Replacements in a nanobody against an RNA-binding S4 domain-containing protein

The target is an RNA-binding S4 domain-containing protein, or one domain of it: MTANEGSVRVDSWIWSVRLTKTRSQAATAVRGGHVKVNGERVKAAHALRVGDEVRLRHGGRERIVIVKRLIRKRVGAPVAVECYADHSPPPPPPVEVPVVARRERGAGRPTKRERRELDRLRGGR

The starting nanobody, numbered sequentially along its chain, is the first parent sequence: DVQLQASGGGSVQAGGSLRLSCVASQNAFRTGFSGWYRQVPGSQRERVALIIDDELFYAGSVEGRFTISRDNAKNSIYLQMNNLKPEDSAVYYCRAAYGRMYWGQGTQVTVSS

Predicted starting complex, target first:
């Protein structure tokens, strides 16, 4: 339970865990002041560590996530959600957004390959 | 607002043990993020032990000696510190996420050689 001593760039991590659609969107969000780490605006190259809080304003929502895994490559959605704890505030009251569809899209279990990738990130046990 | 109260610090000889407690005014430790950090004068606060989505993380310098635990019925987290060393001397802070990040006041731990 000790394998999380390194760091990764905040812009890379945001994209890798699918909080933005593209790497460029992640970098633009950081440069534009839409990303805070532990309450402070940061540079795109800022080094994230496990336990850091990342606050992102993007796509009309605010996301507040806690870093669990430091990854450097973009992963599938089931793996991505395992890399952070989602502490985001509730979205604004929905006017025309179906909640059921949202829940099911993000609920898939990792595949066998994705599970091996998660195990490698946790130190391979 | 959530208020966190850390306690259990004190002075102890090297090799000794202490148990820190942190009580939250709300159910801030149920799931998500909580943990212990420490700070010596002139340095940034450093991670000691974290609970993130029921998964435990330890700094390498304390692994095998320190144990973080949570008791949701008491809205508390704990840090059992065994085989203490002089380099463990610091102010220890608890931290929680409950919509926002919150810090406790801190409790001093002093380990004599």
């Amino acid at each position: 339970m000790t394998a999380n001593e390194g760091s990764v760039r905040v812009d890379s991590w945001i994209w890798s865990v699918r909080l933005t659609k593209t790497r460029s969107q992640a970098a633009t969000a950081v440069r534009g002041g839409h990303v805070k780490v532990n309450g402070e605006r940061v540079k795109a190259a800022h080094a994230l560590r496990v336990g850091d809080e990342v606050r992102l304003r993007h796509g009309g929502r605010e996301r507040i996530v806690i870093v669990k895994r430091l990854i450097r490559k973009r992963v599938g959605a089931p793996v991505a959600v395992e890399c952070y704890a989602d502490h985001s505030p509730p979205p604004p009251p929905p006017v025309e957004v179906p909640v059921v569809a949202r829940r099911e899209r993000g609920a898939g279990r990792p595949t066998k390959r994705e599970r091996r990738e998660l195990d490698r990130l946790r130190g391979g046990r | 607002d959530v208020q966190l109260q850390a306690s259990g610090g004190g002075s102890v000889q090297a090799g000794g043990s202490l148990r820190l407690s942190c009580v939250a005014s709300q159910n801030a430790f149920r799931t998500g993020f909580s943990g212990w950090y420490r700070q010596v004068p002139g340095s940034q606060r450093e991670r000691v032990a974290l609970i993130i989505d029921d998964e435990l993380f330890y700094a390498g310098s304390v692994e095998g000696r320190f144990t973080i635990s949570r008791d949701n019925a008491k809205n508390s987290i704990y840090l059992q510190m065994n085989n203490l060393k002089p380099e463990d001397s610091a102010v220890y802070y608890c931290r929680a996420a409950y919509g926002r990040m919150y810090w406790g006041q801190g409790t001093q731990v002093t380990v004599s050689s």

All structures and effects on binding here are a computer model's estimates, not measurements.

For predicted binding, is the mutant with Leu50 to Phe, Tyr58 to Phe and Arg95 to Met an upgrade or a downgrade? A downgrade. In CDR2, Phe50 rests on target Gly51, which leucine only grazed, and position 58 still skims the target's N-terminus. In CDR3, Met95 loses arginine's faint contact with target Asn38. These small differences do not explain the decline.

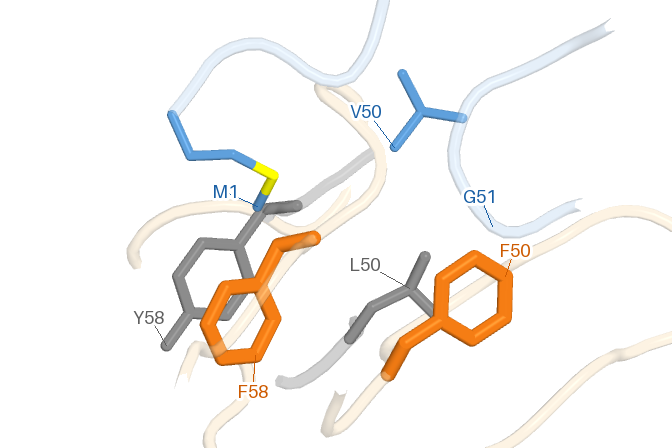
Tyr58 to Phe and Leu50 to Phe near target Met1, Val50 and Gly51, with old side chains gray, new ones orange and the target blue. In every panel, a dashed line is a polar contact in that particular model; only those that persist from model to model count as bonds in the text.

How does the mutant with Glu55 to Ala, Phe57 to Tyr and Arg95 to Gly compare with the parent sequence in predicted affinity? It falls far short, with no reliable docking. The parent's Glu55 forms a salt bridge with target Arg69, and Phe57 lies against target Asn4 and Val50. Alanine cannot keep that bridge, though the other replacements may also contribute.

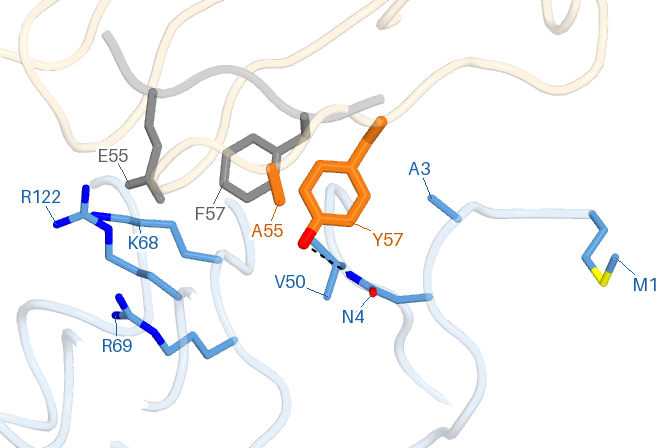
Phe57 to Tyr and Glu55 to Ala, with target Asn4, Val50, Lys68 and Arg69.

What is the computed outcome of Leu50 to Phe, Phe57 to Ser and Arg100 to Pro? Greatly impaired binding, with no trustworthy placement. Serine probably cannot cover target Val50 as the Phe57 ring does. Arg100 has no stable target contact, but proline could distort CDR3.

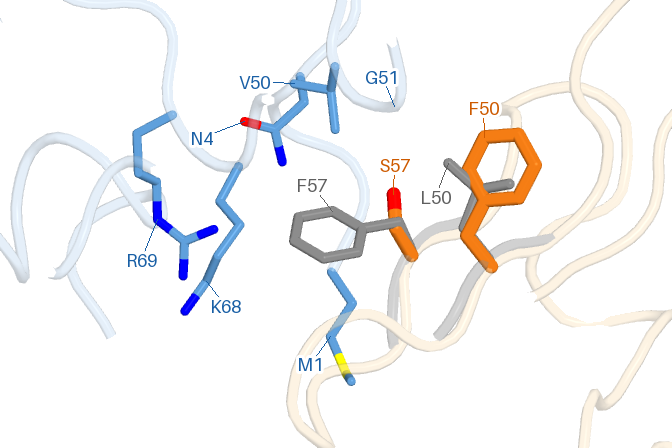
Phe57 to Ser and Leu50 to Phe, overlaid on the parent's pose near target Val50, Gly51 and Lys68.

Is the mutant with Leu50 to Arg and Ile52 to Gln a predicted upgrade or downgrade? A large downgrade, with no convincing complex. The parent's Ile52 nestles against target Ile66 and Lys68, and Leu50 borders target Val50 and Gly51. Polar or charged side chains plausibly suit this largely nonpolar patch poorly.

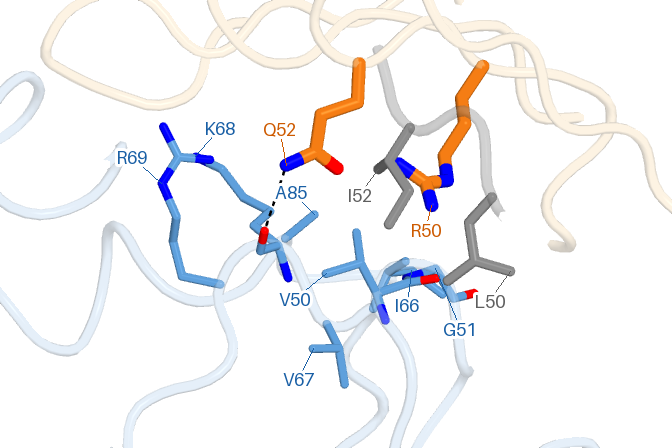
Ile52 to Gln and Leu50 to Arg, with target Val50, Gly51, Ile66 and Lys68.

How does the mutant with Ala28 to Val, Gly32 to Lys and Asp53 to Asn compare in expected affinity? It matches the parent sequence closely. In CDR1, position 28 stays clear of the target, while Lys32 reaches target Ala85 and hydrogen-bonds to the backbone of target Asp86. Asn53 trades a salt bridge with target Lys68 for a bond to the target's Tyr84 backbone, and binder Gly60 loses its bond to target Glu5. Gains and losses may cancel.

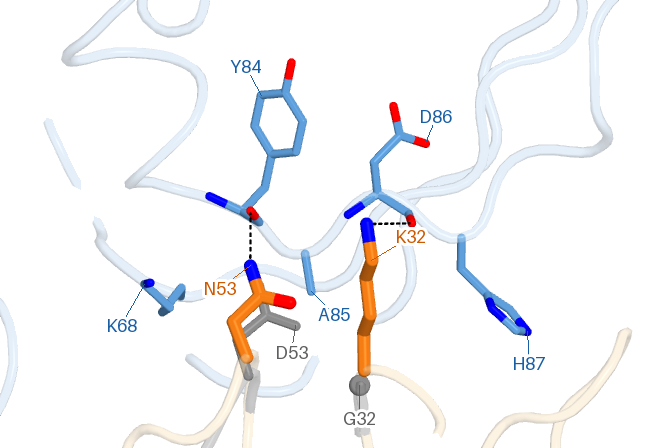
Asp53 to Asn and Gly32 to Lys, with target Lys68, Tyr84, Ala85 and Asp86.

What outcome is predicted for Gly32 to Asn, Asp53 to Phe and Glu55 to Lys? Severely impaired binding, and the nanobody finds no clear position. Gly32 only brushed target His87, but the two acids paired with target Lys68 and Arg69. Removing both and bringing a positive charge to that basic patch is a likely cause.

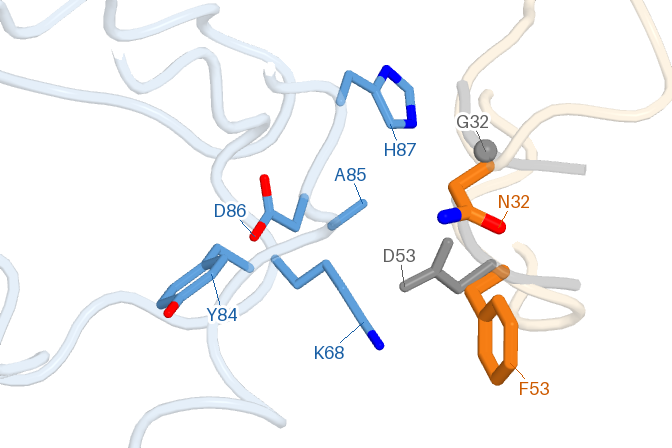
Asp53 to Phe and Gly32 to Asn, overlaid on the parent's pose near target Lys68, Ala85 and His87.

For modelled binding, is the mutant with Gly32 to Ser, Ile52 to Leu and Asp53 to Glu an upgrade or a downgrade? A steep downgrade, without dependable docking. The chemistry changes little, so shape may matter: leucine branches differently from the isoleucine against target Ile66, and glutamate is longer than the aspartate beside target Lys68. The cause remains uncertain.

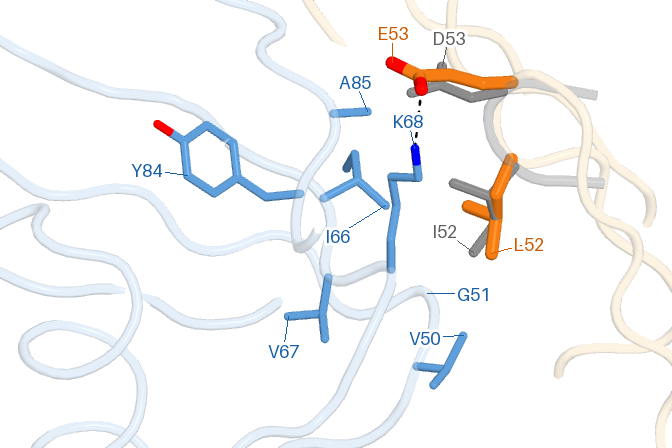
Ile52 to Leu and Asp53 to Glu, with target Ile66, Lys68 and Ala85.

How does the mutant with Gly32 to Lys and Phe33 to Val compare in predicted affinity? It outperforms the parent sequence and takes its place. Lys32 forms a salt bridge with target Glu53 and lies along target Ile66 and His87, albeit near the positive target Arg55. Val33 keeps phenylalanine's contact with target Ile66 but not Gly51, and binder Glu55 loses its bridge to target Arg69. Lysine's reach may outweigh these losses, though neither replacement is tested alone.

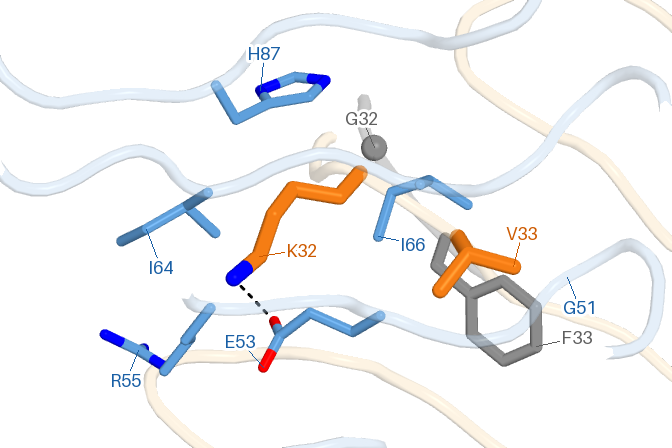
Gly32 to Lys and Phe33 to Val, with the old binder overlaid on the new pose near target Glu53, Arg55, Ile66 and His87.

What is the computed outcome of Val33 to Phe, Asp53 to Asn and Asp54 to Asn? Impaired binding. Phe33 regains target Gly51, but position 53 exchanges its hydrogen bond to target His87 for contact with target Ala85, and position 54 stays unengaged. Binder Lys32 turns from target Glu53 and His87 toward Ala85 and Asp86. Losing its salt bridge may be part of the cost.

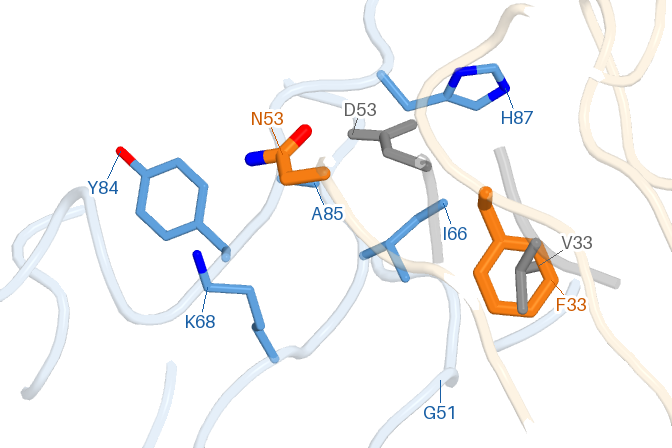
Val33 to Phe and Asp53 to Asn, with target Gly51, Ile66, Ala85 and His87.

Is the mutant with Lys32 to Arg, Leu50 to Met and Gly99 to Lys an expected upgrade or downgrade? A major downgrade, with no credible arrangement. Arginine keeps the charge, but its broad tip may fit poorly where Lys32 sits between target Glu53 and Arg55. Leu50 and Gly99 make little or no contact, so the old contacts say little about their share.

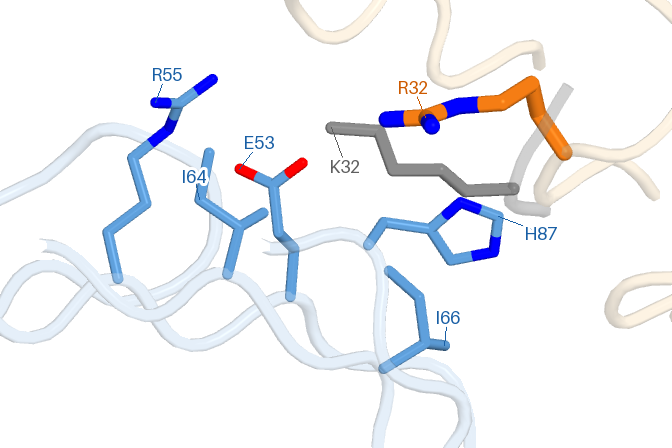
Lys32 to Arg, overlaid on the parent's pose near target Glu53, Arg55, Ile66 and His87.

How does the mutant with Leu50 to Ser, Phe57 to Glu and Arg95 to Asn compare in modelled affinity? It falls well below the parent sequence, and its placement is unreliable. In this parent, Phe57 leans on target Lys68, and Arg95 hydrogen-bonds to target Asn38 and the Gly51 backbone. The shorter asparagine probably cannot reach both, while serine and glutamate remove nonpolar surface.

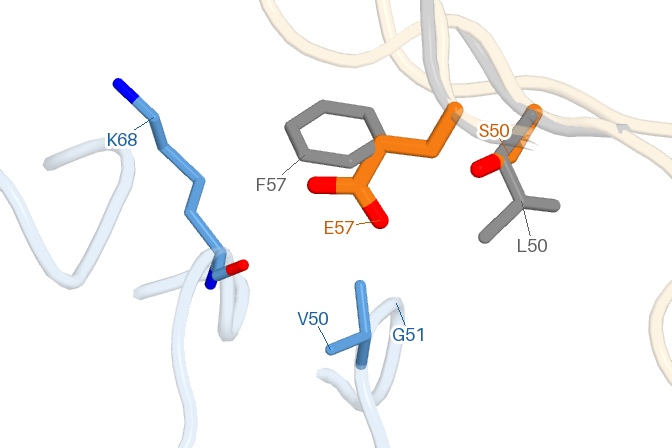
Phe57 to Glu and Leu50 to Ser, overlaid on the parent's pose near target Val50, Gly51 and Lys68.

What outcome is predicted for Val33 to Pro, Leu50 to Arg and Glu55 to Tyr? Heavily impaired binding, with no settled complex. Tyrosine cannot keep the salt bridge that Glu55 now makes with target Lys68. Proline may bend the backbone where Val33 meets target Ile66, and arginine again puts charge beside target Val50. Any of these could be responsible.

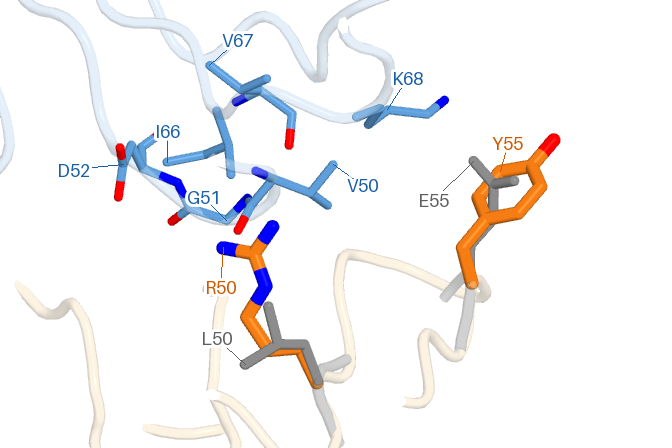
Glu55 to Tyr and Leu50 to Arg, overlaid on the parent's pose near target Val50, Gly51 and Lys68.

For computed binding, is the mutant with Lys32 to Leu, Asp53 to Ser and Gly99 to Phe an upgrade or a downgrade? A large downgrade, and the nanobody shifts. Leu32 retains target His87 but loses Glu53 and Ile66, Ser53 gives up the hydrogen bond to target His87, and Phe99 finds no lasting partner. New contacts from binder Glu55 to target Arg69 and binder Met101 to target Asn38 apparently do not compensate.

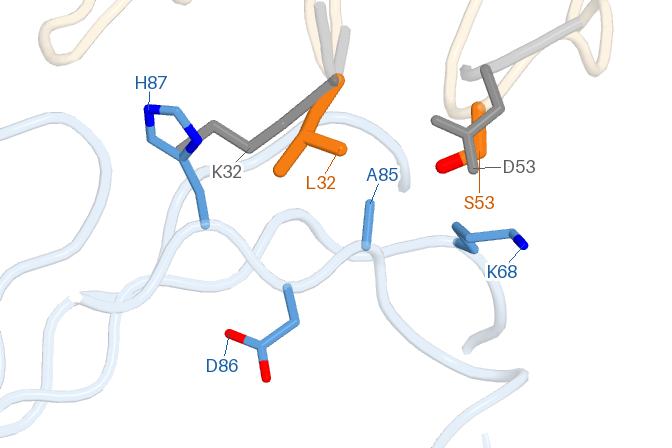
Lys32 to Leu and Asp53 to Ser, with the old binder overlaid on the new pose near target Lys68, Ala85 and His87.

How does the mutant with Val33 to Phe, Asp53 to Ser and Ala97 to His compare in predicted affinity? It far outperforms the parent sequence and succeeds it. Where alanine had no steady partner, His97 in CDR3 hydrogen-bonds to target Glu53 and His87 and fits against both and Ile66. Phe33 covers target Gly51 again, while Ser53 only skims target Lys68 and Ala85. Binder Lys32 leaves target Glu53 for Ala85 and a backbone bond with His87, and binder Glu55 regains target Arg69. Histidine, both flat and polar, is the likeliest contributor, although it is not isolated.

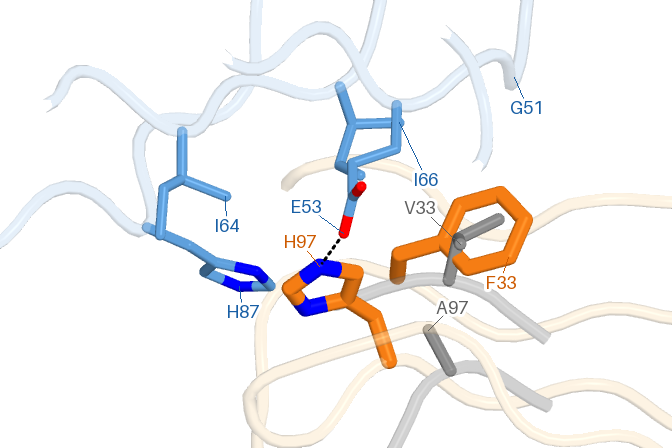
Ala97 to His and Val33 to Phe, with target Gly51, Glu53, Ile66 and His87.

What is the expected outcome of Arg30 to Ser, Asp54 to Gly and Phe57 to His? Essentially unchanged binding, so the parent sequence stays. Positions 30 and 54 have no stable contacts before or after. His57 keeps target Lys68 but lets go of Met1 and Val50, suggesting that a smaller ring is tolerable here.

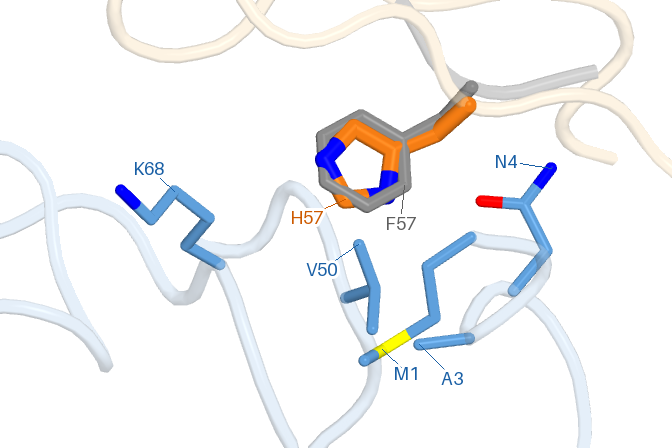
Phe57 to His, with target Met1, Val50 and Lys68.

Is the mutant with Arg30 to Ser, Asp54 to Gly and Ala59 to Phe a predicted upgrade or downgrade? An upgrade, and it becomes the parent sequence. Ala59 scarcely reached target Ala3, whereas Phe59 lays its ring on the hydrophobic target Val50. The other two replacements still make no contacts and also appear in the previous, neutral mutant, which points to Phe59, perhaps helped by keeping Phe57.

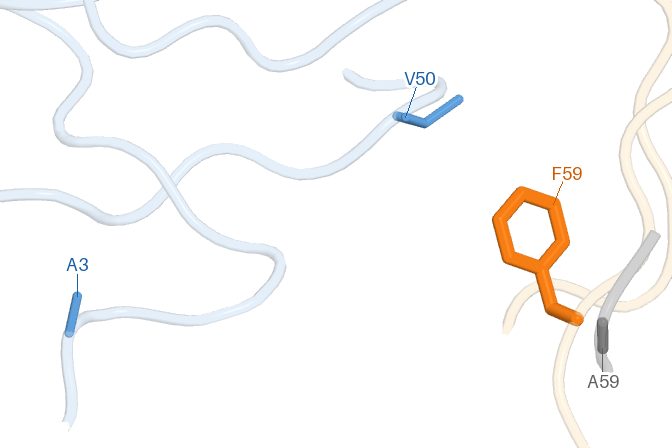
Ala59 to Phe, with target Ala3 and Val50.

How does the mutant with Leu50 to Trp and His97 to Tyr compare in computed affinity? It falls far short of the parent sequence, with no reliable docking. Tyrosine probably cannot reproduce histidine's hydrogen bonds to target Glu53 and His87, and tryptophan may crowd target Val50 and Gly51, which leucine just brushes.

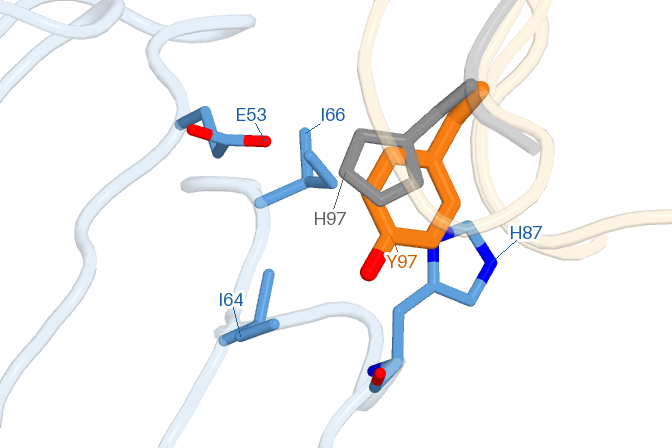
His97 to Tyr, overlaid on the parent's pose near target Glu53, Ile66 and His87.

What is the modelled outcome of Thr31 to Lys, Phe33 to Gly and Phe59 to Ile? Greatly impaired binding, with no convincing placement. Glycine removes the side chain covering target Gly51 and Ile66, which may matter most. The ring on target Val50 also goes, and lysine adds charge where threonine grazed target His87.

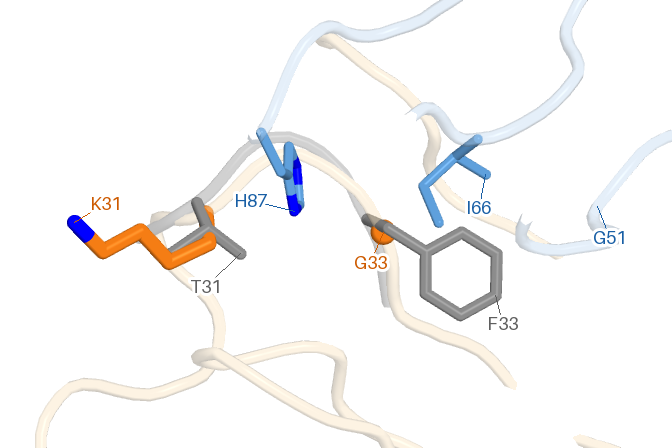
Phe33 to Gly and Thr31 to Lys, with target Gly51, Ile66 and His87.

For predicted binding, is the mutant with Phe59 to Leu and Gly99 to Leu an upgrade or a downgrade? A downgrade. Leu59 leaves target Val50 and only brushes Met1, although binder Leu50 now meets that valine. Leu99 keeps glycine's backbone hydrogen bond to target Arg55 and adds nothing. The lost ring is the more likely cause.

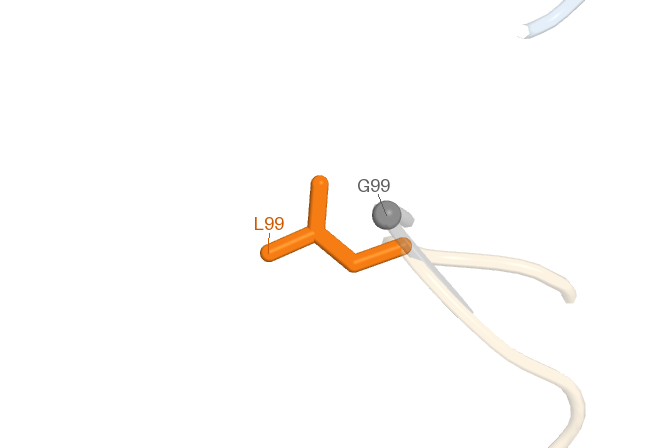
Gly99 to Leu, with no target residue close enough to be drawn.

The best design overall carries Arg30 to Ser, Gly32 to Lys, Asp53 to Ser, Asp54 to Gly, Ala59 to Phe and Ala97 to His. Its interface is modelled with confidence, and it is predicted to bind far better than the start: DVQLQASGGGSVQAGGSLRLSCVASQNAFSTKFSGWYRQVPGSQRERVALIISGELFYFGSVEGRFTISRDNAKNSIYLQMNNLKPEDSAVYYCRAHYGRMYWGQGTQVTVSS

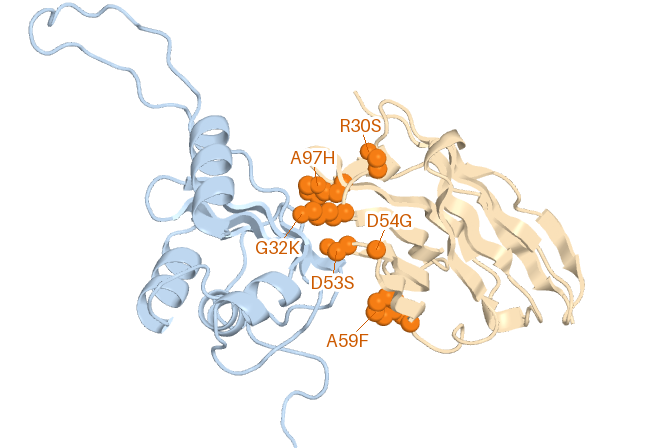
The final complex, with the target pale blue, the binder pale orange and side chains that differ from the start as orange spheres.

The predictions favor nonpolar cover over the target's Val50, Gly51, Ile66 and the stem of Lys68, supplied by binder Phe33, Ile52, Phe57 and Phe59. Valine at 33 and histidine at 57 appear tolerable. Beside that patch, they favor binder His97 hydrogen-bonding to target Glu53 and His87, binder Lys32 along target Ala85 and His87, and an acid at binder position 55 facing target Arg69. Binder Arg47, in the framework, bonds to the target's Val50 backbone, and the backbone of binder Gly99 bonds to target Arg55.

The predictions argue against stripping the hydrophobic side chains, removing the acid at binder position 55 or enlarging His97. Every mutant that replaces binder Leu50, Ile52, Arg95 or Gly99 also fares worse, though always alongside other replacements, so these are reasons for caution rather than rules for single residues.